Engineer: The target is the sulfur carrier subunit of molybdopterin synthase from an unclassified Candidatus Bathyarchaeota archaeon, possibly just one domain of it.

Target sequence: MKTKARYFAAVREITGKQEETFEVPDKTTVKDLLLILSDKYGQSLRDYIFISGAEEPVSHLNFLLDGNNVSLMNGMKTALYEGCTFAIIPPVGGGSAE

Starting nanobody, numbered sequentially: QVQLVESGGGPVEAGGSLRLSCAASGRGVGRYFLAWFRQAPGKEREFLSVLLPLSGATSIADSVKGRFTMSRDPAKITVYLQMNGLKPEDTAVYYCAAGRLARISGRRSPSAYADWGQGTQVTVSS

The two are predicted to dock like this:
């Protein structure tokens, strides 16, 4: 299935991209995709997303699937679907409008 | 770096079943996706199936969908290919392969895989 990742703020700077398409197996989860991204973009992305020494993402990041926070779904175990857009959203601080 | 050992091949009559096993080991093996390929004489390696290491999410090629399934040991160190309704056209050397997660989009191509087993022969008689 095809899925899209969108990158904002520090994640955009680390990846050098605004977005990226992945072809992944059916029932691939949000956690699988985060591990795929951390393998592709290395320690810089891993340190930004995950708690040091763990495979658990830091609590201040928001993960959206087609605009819906995955914390309101099945969290990291939330399954991706065909044509979905996954976004990693840093906290809204420091008065960024728009 | 990842070591892969296939087993369970052999002769089988058409319509029969086999279960192939792939024992995976080595540093970081839990961070690799595992796949089954096959290569018939004179043909290119053909992608059959893939399994993601964390969730166990699987995909199977359309050419064998409904007949072949991929699974893993609950301990996550062995993956299987269950082959049912075997046909003479399934005669091939079957390979287990390991790929880095960054390469998952290219999983259907042999080039996405850094580590390969030696293969196990499956021969389906008519």
């Amino acid at each position: 299935m095809k899925t899209k990742a969108r990158y904002f703020a520090a994640v955009r700077e680390i990846t050098g991209k605004q977005e990226e398409t992945f072809e992944v197996p059916d029932k691939t989860t949000v956690k699988d995709l985060l591990l795929i991204l951390s393998d592709k973009y290395g320690q810089s992305l891993r340190d930004y997303i995950f708690i040091s020494g763990a495979e658990e993402p830091v609590s201040h990041l928001n993960f959206l699937l087609d605009g819906n926070n995955v914390s309101l779904m099945n969290g990291m175990k939330t399954a991706l679907y065909e044509g979905c857009t996954f976004a990693i959203i840093p906290p809204v601080g420091g008065g960024s409008a728009e | 770096q990842v070591q892969l050992v296939e087993s369970g091949g052999g002769p089988v009559e058409a319509g029969g079943s086999l279960r192939l096993s792939c024992a995976a080991s080595g540093r970081g093996v839990g961070r690799y996706f595992l796949a089954w390929f096959r290569q018939a004489p004179g043909k290119e390696r053909e992608f059959l199936s893939v399994l993601l290491p964390l969730s166990g999410a699987t995909s199977i090629a359309d050419s064998v969908k409904g007949r072949f399934t991929m699974s893993r040991d609950p301990a996550k160190i062995t993956v299987y290919l269950q082959m049912n309704g075997l046909k003479p056209e399934d005669t091939a050397v079957y390979y287990c392969a390991a790929g880095r997660l960054a390469r998952i989009s290219g999983r259907r191509s042999p080039s996405a895989y850094a580590d390969w087993g030696q293969g196990t022969q499956v021969t389906v008689s008519s």

Where is the site?

Analyst: It spans the target's strand from Thr21 to Val24, the following loop and the helix from Lys31 to Lys40, with Arg46 and Glu55 nearby. Every structure and outcome here is computed, not measured.

Engineer: If we make A57S+L101I, do we lose predicted affinity?

Analyst: Yes, it falls sharply. Binder Ala57 in CDR2 rests against target Lys27, and Leu101 in CDR3 against the helix at Leu35, Ile36 and Asp39. The mutant has no reliable pose. Isoleucine's earlier branching may fit the helix poorly, but either edit could be responsible.

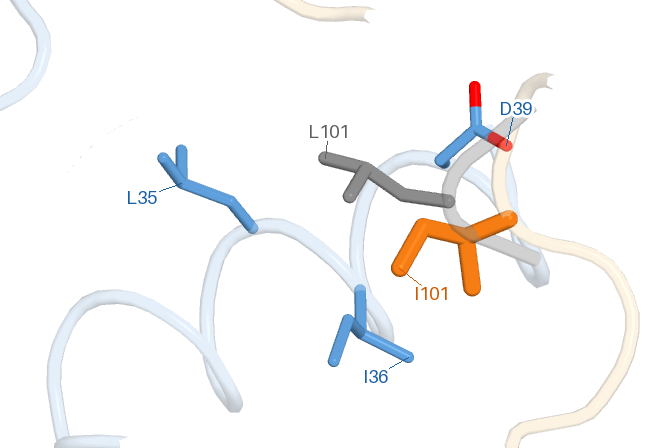
L101I overlaid on the earlier pose near target Leu35, Ile36 and Asp39, with the old side chain gray, the new orange and the target blue. Dashes in these pictures mark polar contacts in a single prediction; the text goes by what most predictions agree on, which may be fewer bonds.

Engineer: If the binder carried T58A, would its predicted binding get stronger?

Analyst: Yes, and this becomes the running best. Both threonine and alanine only graze target Pro25 and Asp26, and binder Ser59 loses contact with Pro25, so the contacts don't explain the gain.

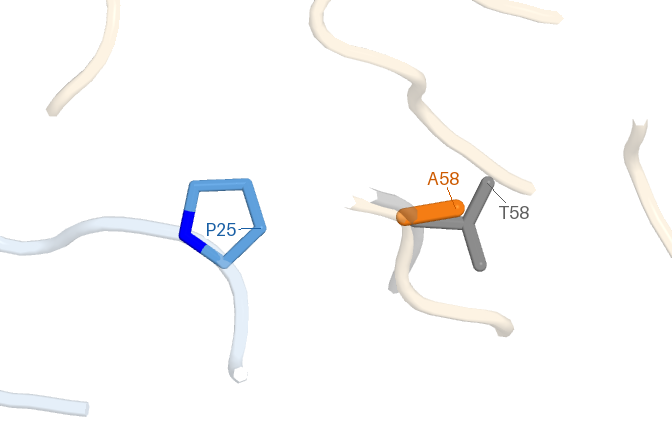
T58A beside target Pro25.

Engineer: Is predicted binding enhanced by R100N+L101D?

Analyst: No, greatly diminished, with no dependable pose. The edits remove binder Arg100's salt bridge to target Asp39 and replace the hydrophobic Leu101 with a carboxylate near that same acid. Repulsion is plausible, though neither edit is isolated.

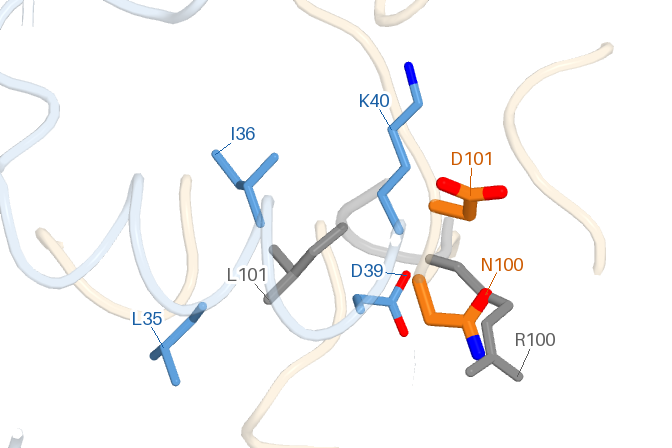
R100N+L101D overlaid on the earlier pose near target Leu35, Ile36, Asp39 and Lys40.

Engineer: Does S105N cost us predicted affinity?

Analyst: No, we gain it, and the running best now includes this edit. In CDR3, serine hydrogen-bonds to the backbone of target Glu23. Asparagine keeps that bond, reaches Thr21's backbone too and lies against Phe22. Its amide probably suits the strand's exposed backbone.

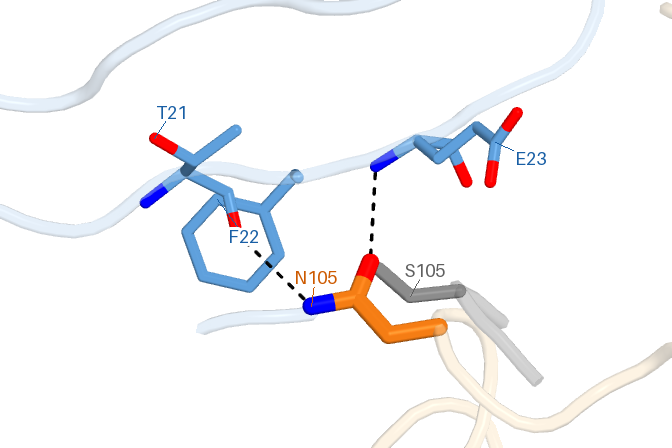
S105N with target Thr21, Phe22 and Glu23.

Engineer: With R103F, would modelled binding get stronger?

Analyst: No, it would stay about the same. Neither side chain touches the target steadily. Backbone bonds from binder Ser55 to target Asp32 and binder Leu101 to target Asp39 drop out without evident cost.

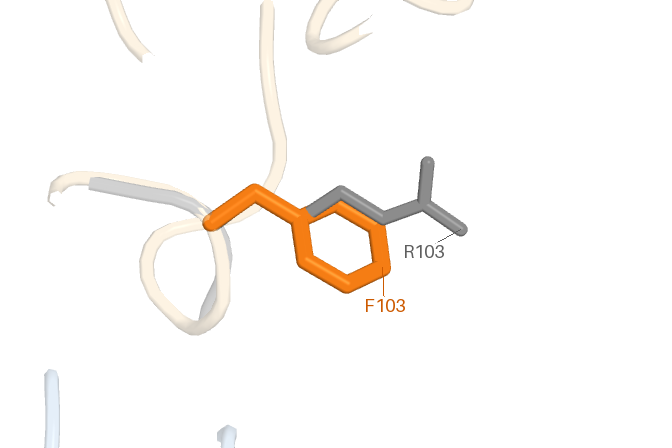
R103F, with no target residue close enough to draw.

Engineer: Does N105W enhance predicted binding?

Analyst: No, it diminishes it greatly. Tryptophan contacts target Phe22, Glu23 and Lys40 but gives up asparagine's bonds to the strand backbone. Bulk apparently cannot replace them. Binder Arg31 also comes near the like-charged target Arg46.

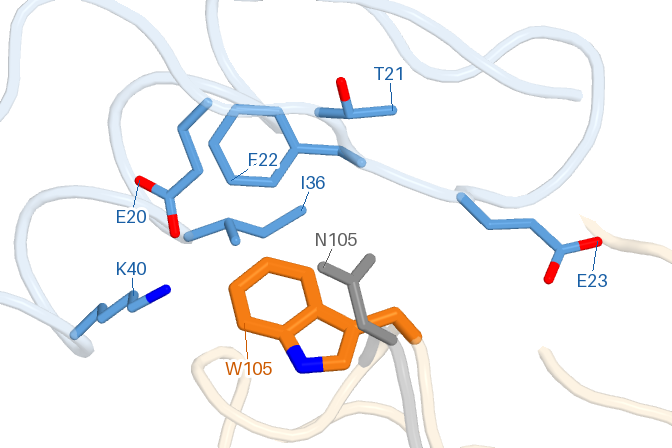
N105W with target Glu20 through Glu23, Ile36 and Lys40.

Engineer: If we make G30N+R107Y, does computed affinity drop?

Analyst: No, it rises, and both edits join the running best. Binder position 30 in CDR1 has no steady contact either way. Tyr107 trades arginine's bond to the target Glu23 backbone for packing against Glu23 and Val24. Binder Val50 also meets target Pro25, and binder Ser59 bonds to target Asp26's backbone. The ring may cover the strand well, but the credit belongs to the pair.

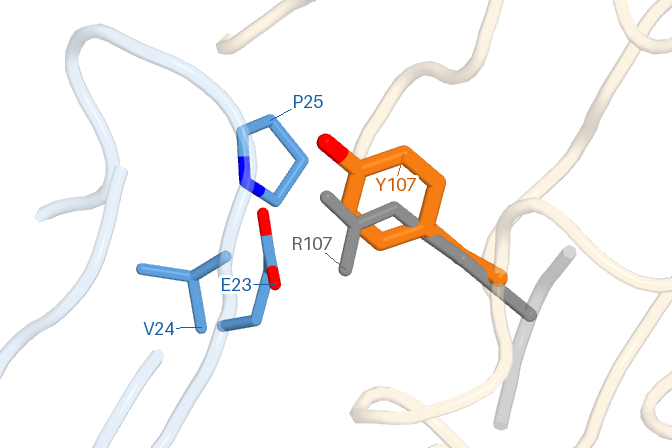
R107Y with target Glu23, Val24 and Pro25.

Engineer: Would a binder carrying L34F+L54S be predicted to bind more strongly?

Analyst: No, about equally. Binder residue 34 stays off the interface. In CDR2, Leu54 leans on target Lys31; serine keeps that contact and hydrogen-bonds to Thr29 and Asp32. Binder Asn105 loses its bond to target Thr21, so gains and losses may cancel.

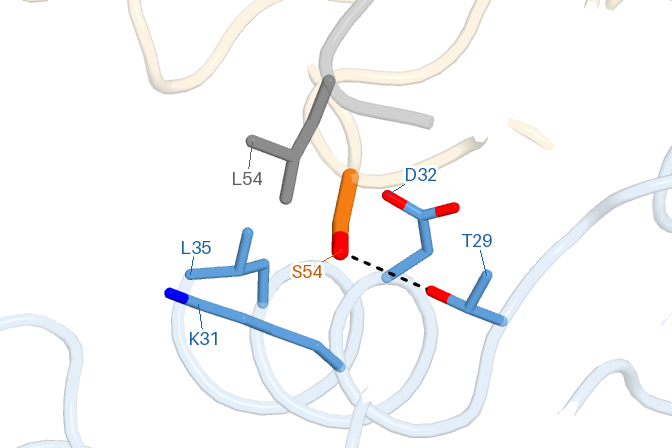
L54S with target Thr29, Lys31, Asp32 and Leu35.

Engineer: Is modelled binding enhanced by L52S+Y107L?

Analyst: No, severely diminished, and no trustworthy pose emerges. Binder Leu52 nestles against target Pro25, Thr28 and Asp32, while Tyr107 covers Glu23 and Val24. Shrinking both probably removes too much packing, though their shares are unknown.

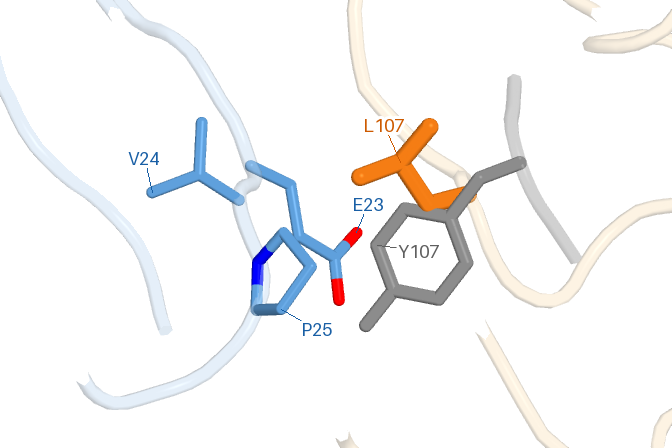
Y107L overlaid on the earlier pose near target Glu23, Val24 and Pro25.

Engineer: If we make I104L, do we lose predicted affinity?

Analyst: Yes, it falls. Leucine touches target Val24 and Ile36 just as isoleucine does, but binder Val50 leaves target Pro25 and binder Ser59 loses its bond to target Asp26. Side-chain shape here seems to influence how CDR2 sits.

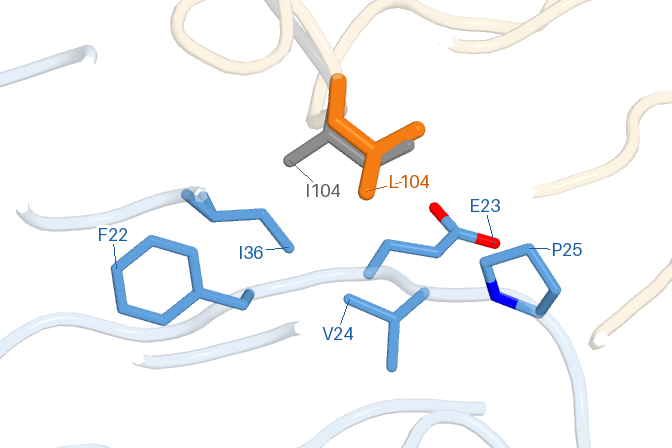
I104L with target Phe22 through Pro25 and Ile36.

Engineer: Would A57G+R100L strengthen computed binding?

Analyst: No, it would weaken markedly. Without alanine's methyl against target Lys27, glycine merely skims the loop. Binder residue 100 only brushes target Asp39 before and after, but loses its positive charge. The salt bridge from binder Arg108 to target Glu23 also goes. Either edit could be the cause.

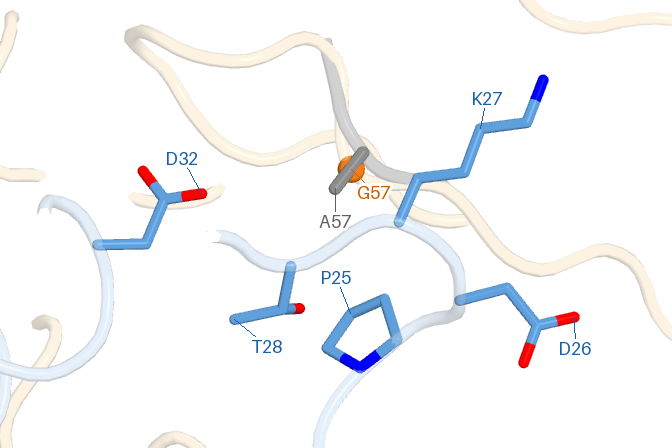
A57G with target Pro25 through Thr28 and Asp32.

Engineer: Is predicted binding enhanced by I104T?

Analyst: No, greatly diminished. Threonine holds neither of isoleucine's contacts with target Val24 and Ile36, and binder Leu52 and Ser55 both let go of target Asp32. Threonine branches like isoleucine but is smaller and polar, suggesting this patch needs hydrophobic bulk as well as shape.

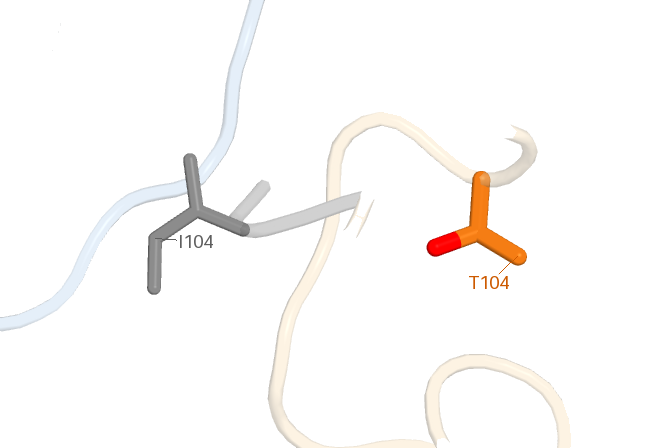
I104T, with the old binder overlaid on the new pose and no target residue close enough to draw.

Engineer: With L54S alone, do we lose modelled affinity?

Analyst: No, it is roughly kept. Leucine's contact with target Lys31 gives way to glancing ones with Lys31, Asp32 and Leu35. Serine's earlier hydrogen bonds don't recur, so neither they nor leucine's bulk appear essential.

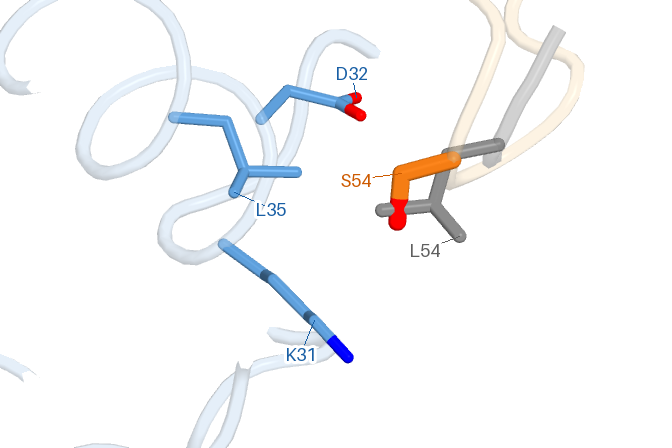
L54S with target Lys31, Asp32 and Leu35.

Engineer: If the binder carried A114G, would predicted binding get stronger?

Analyst: No, it would hardly move. This CDR3 position has no lasting target contact with or without its methyl.

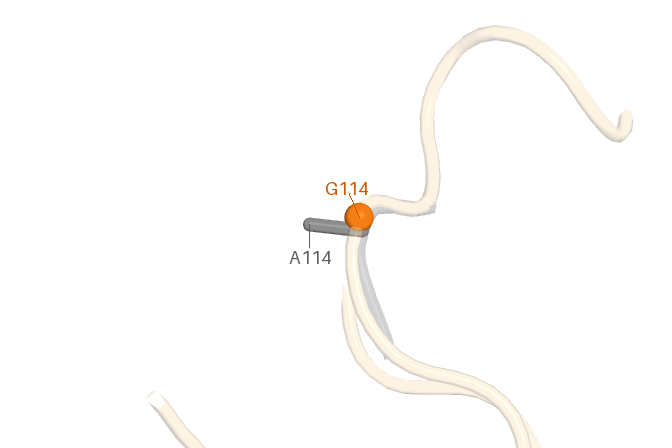
A114G, with no target residue near enough to show.

Engineer: Does A58S+N105S enhance computed binding?

Analyst: No, it is essentially unaltered. Binder residue 58 still just grazes target Pro25 and Asp26. Ser105 keeps the bond to target Glu23's backbone but gives up Thr21 and Phe22. Asparagine's earlier advantage may therefore depend on context, or be offset here by Ser58.

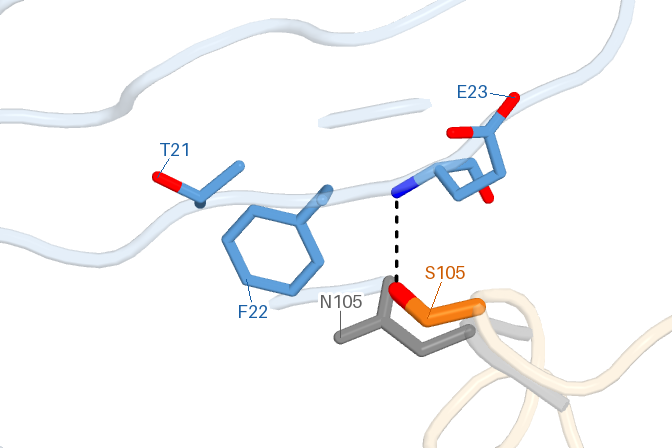
N105S with target Thr21, Phe22 and Glu23.

Engineer: If we make R103F on the present running best, do we lose predicted affinity?

Analyst: No, it holds about level. Again neither residue engages the target, and this time the other contacts are unchanged.

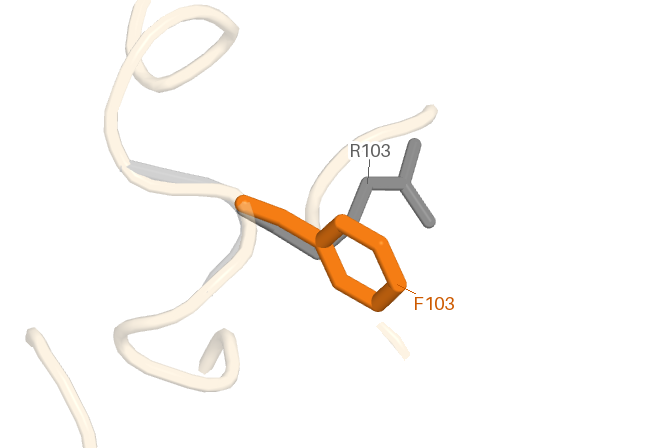
R103F, without any target residue in drawing range.

Engineer: Would V50L+S55R make modelled binding stronger?

Analyst: No, far weaker. Binder Leu50 touches target Pro25 as valine does. Arg55 loses serine's hydrogen bond to target Asp32 and lies against Thr29 instead, while binder Arg31 loses its salt bridge to target Glu55. Crowding is plausible, but could come from either larger side chain.

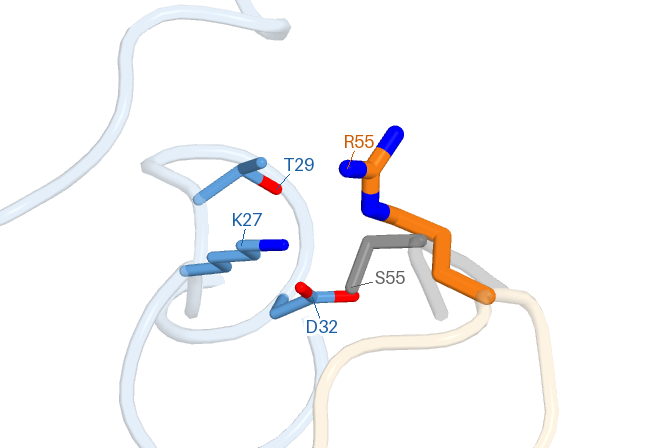
S55R with target Lys27, Thr29 and Asp32.

Engineer: Which design is best overall?

Analyst: The one carrying G30N+T58A+S105N+R107Y, predicted to bind far better than the start, with a confidently modelled interface.

Its sequence: QVQLVESGGGPVEAGGSLRLSCAASGRGVNRYFLAWFRQAPGKEREFLSVLLPLSGAASIADSVKGRFTMSRDPAKITVYLQMNGLKPEDTAVYYCAAGRLARINGYRSPSAYADWGQGTQVTVSS

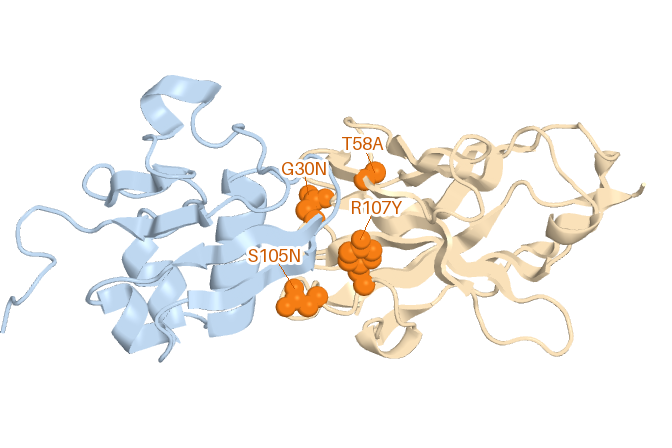
The final complex, with the target pale blue, the binder pale orange and the side chains that differ from the start as orange spheres.

Engineer: What does this target want from a binder?

Analyst: The predictions favor isoleucine at binder position 104, against target Val24 and Ile36, and a small hydrogen-bonding residue at 105, asparagine or serine, along the strand backbone. They disfavor leucine or threonine at 104 and tryptophan at 105.

On evidence from paired edits, they also favor keeping binder Tyr107 over the strand, Arg100 and Leu101 by the helix, and Val50, Leu52, Ser55 and Ala57 around the target's loop and Asp32. Binder Arg31 and Arg108 supply salt bridges to target Glu55 and Glu23. An acid facing target Asp39, smaller residues at binder 52 and 57, and larger ones at 50 and 55 all look risky, while positions 54, 103 and 114 tolerate the changes tried.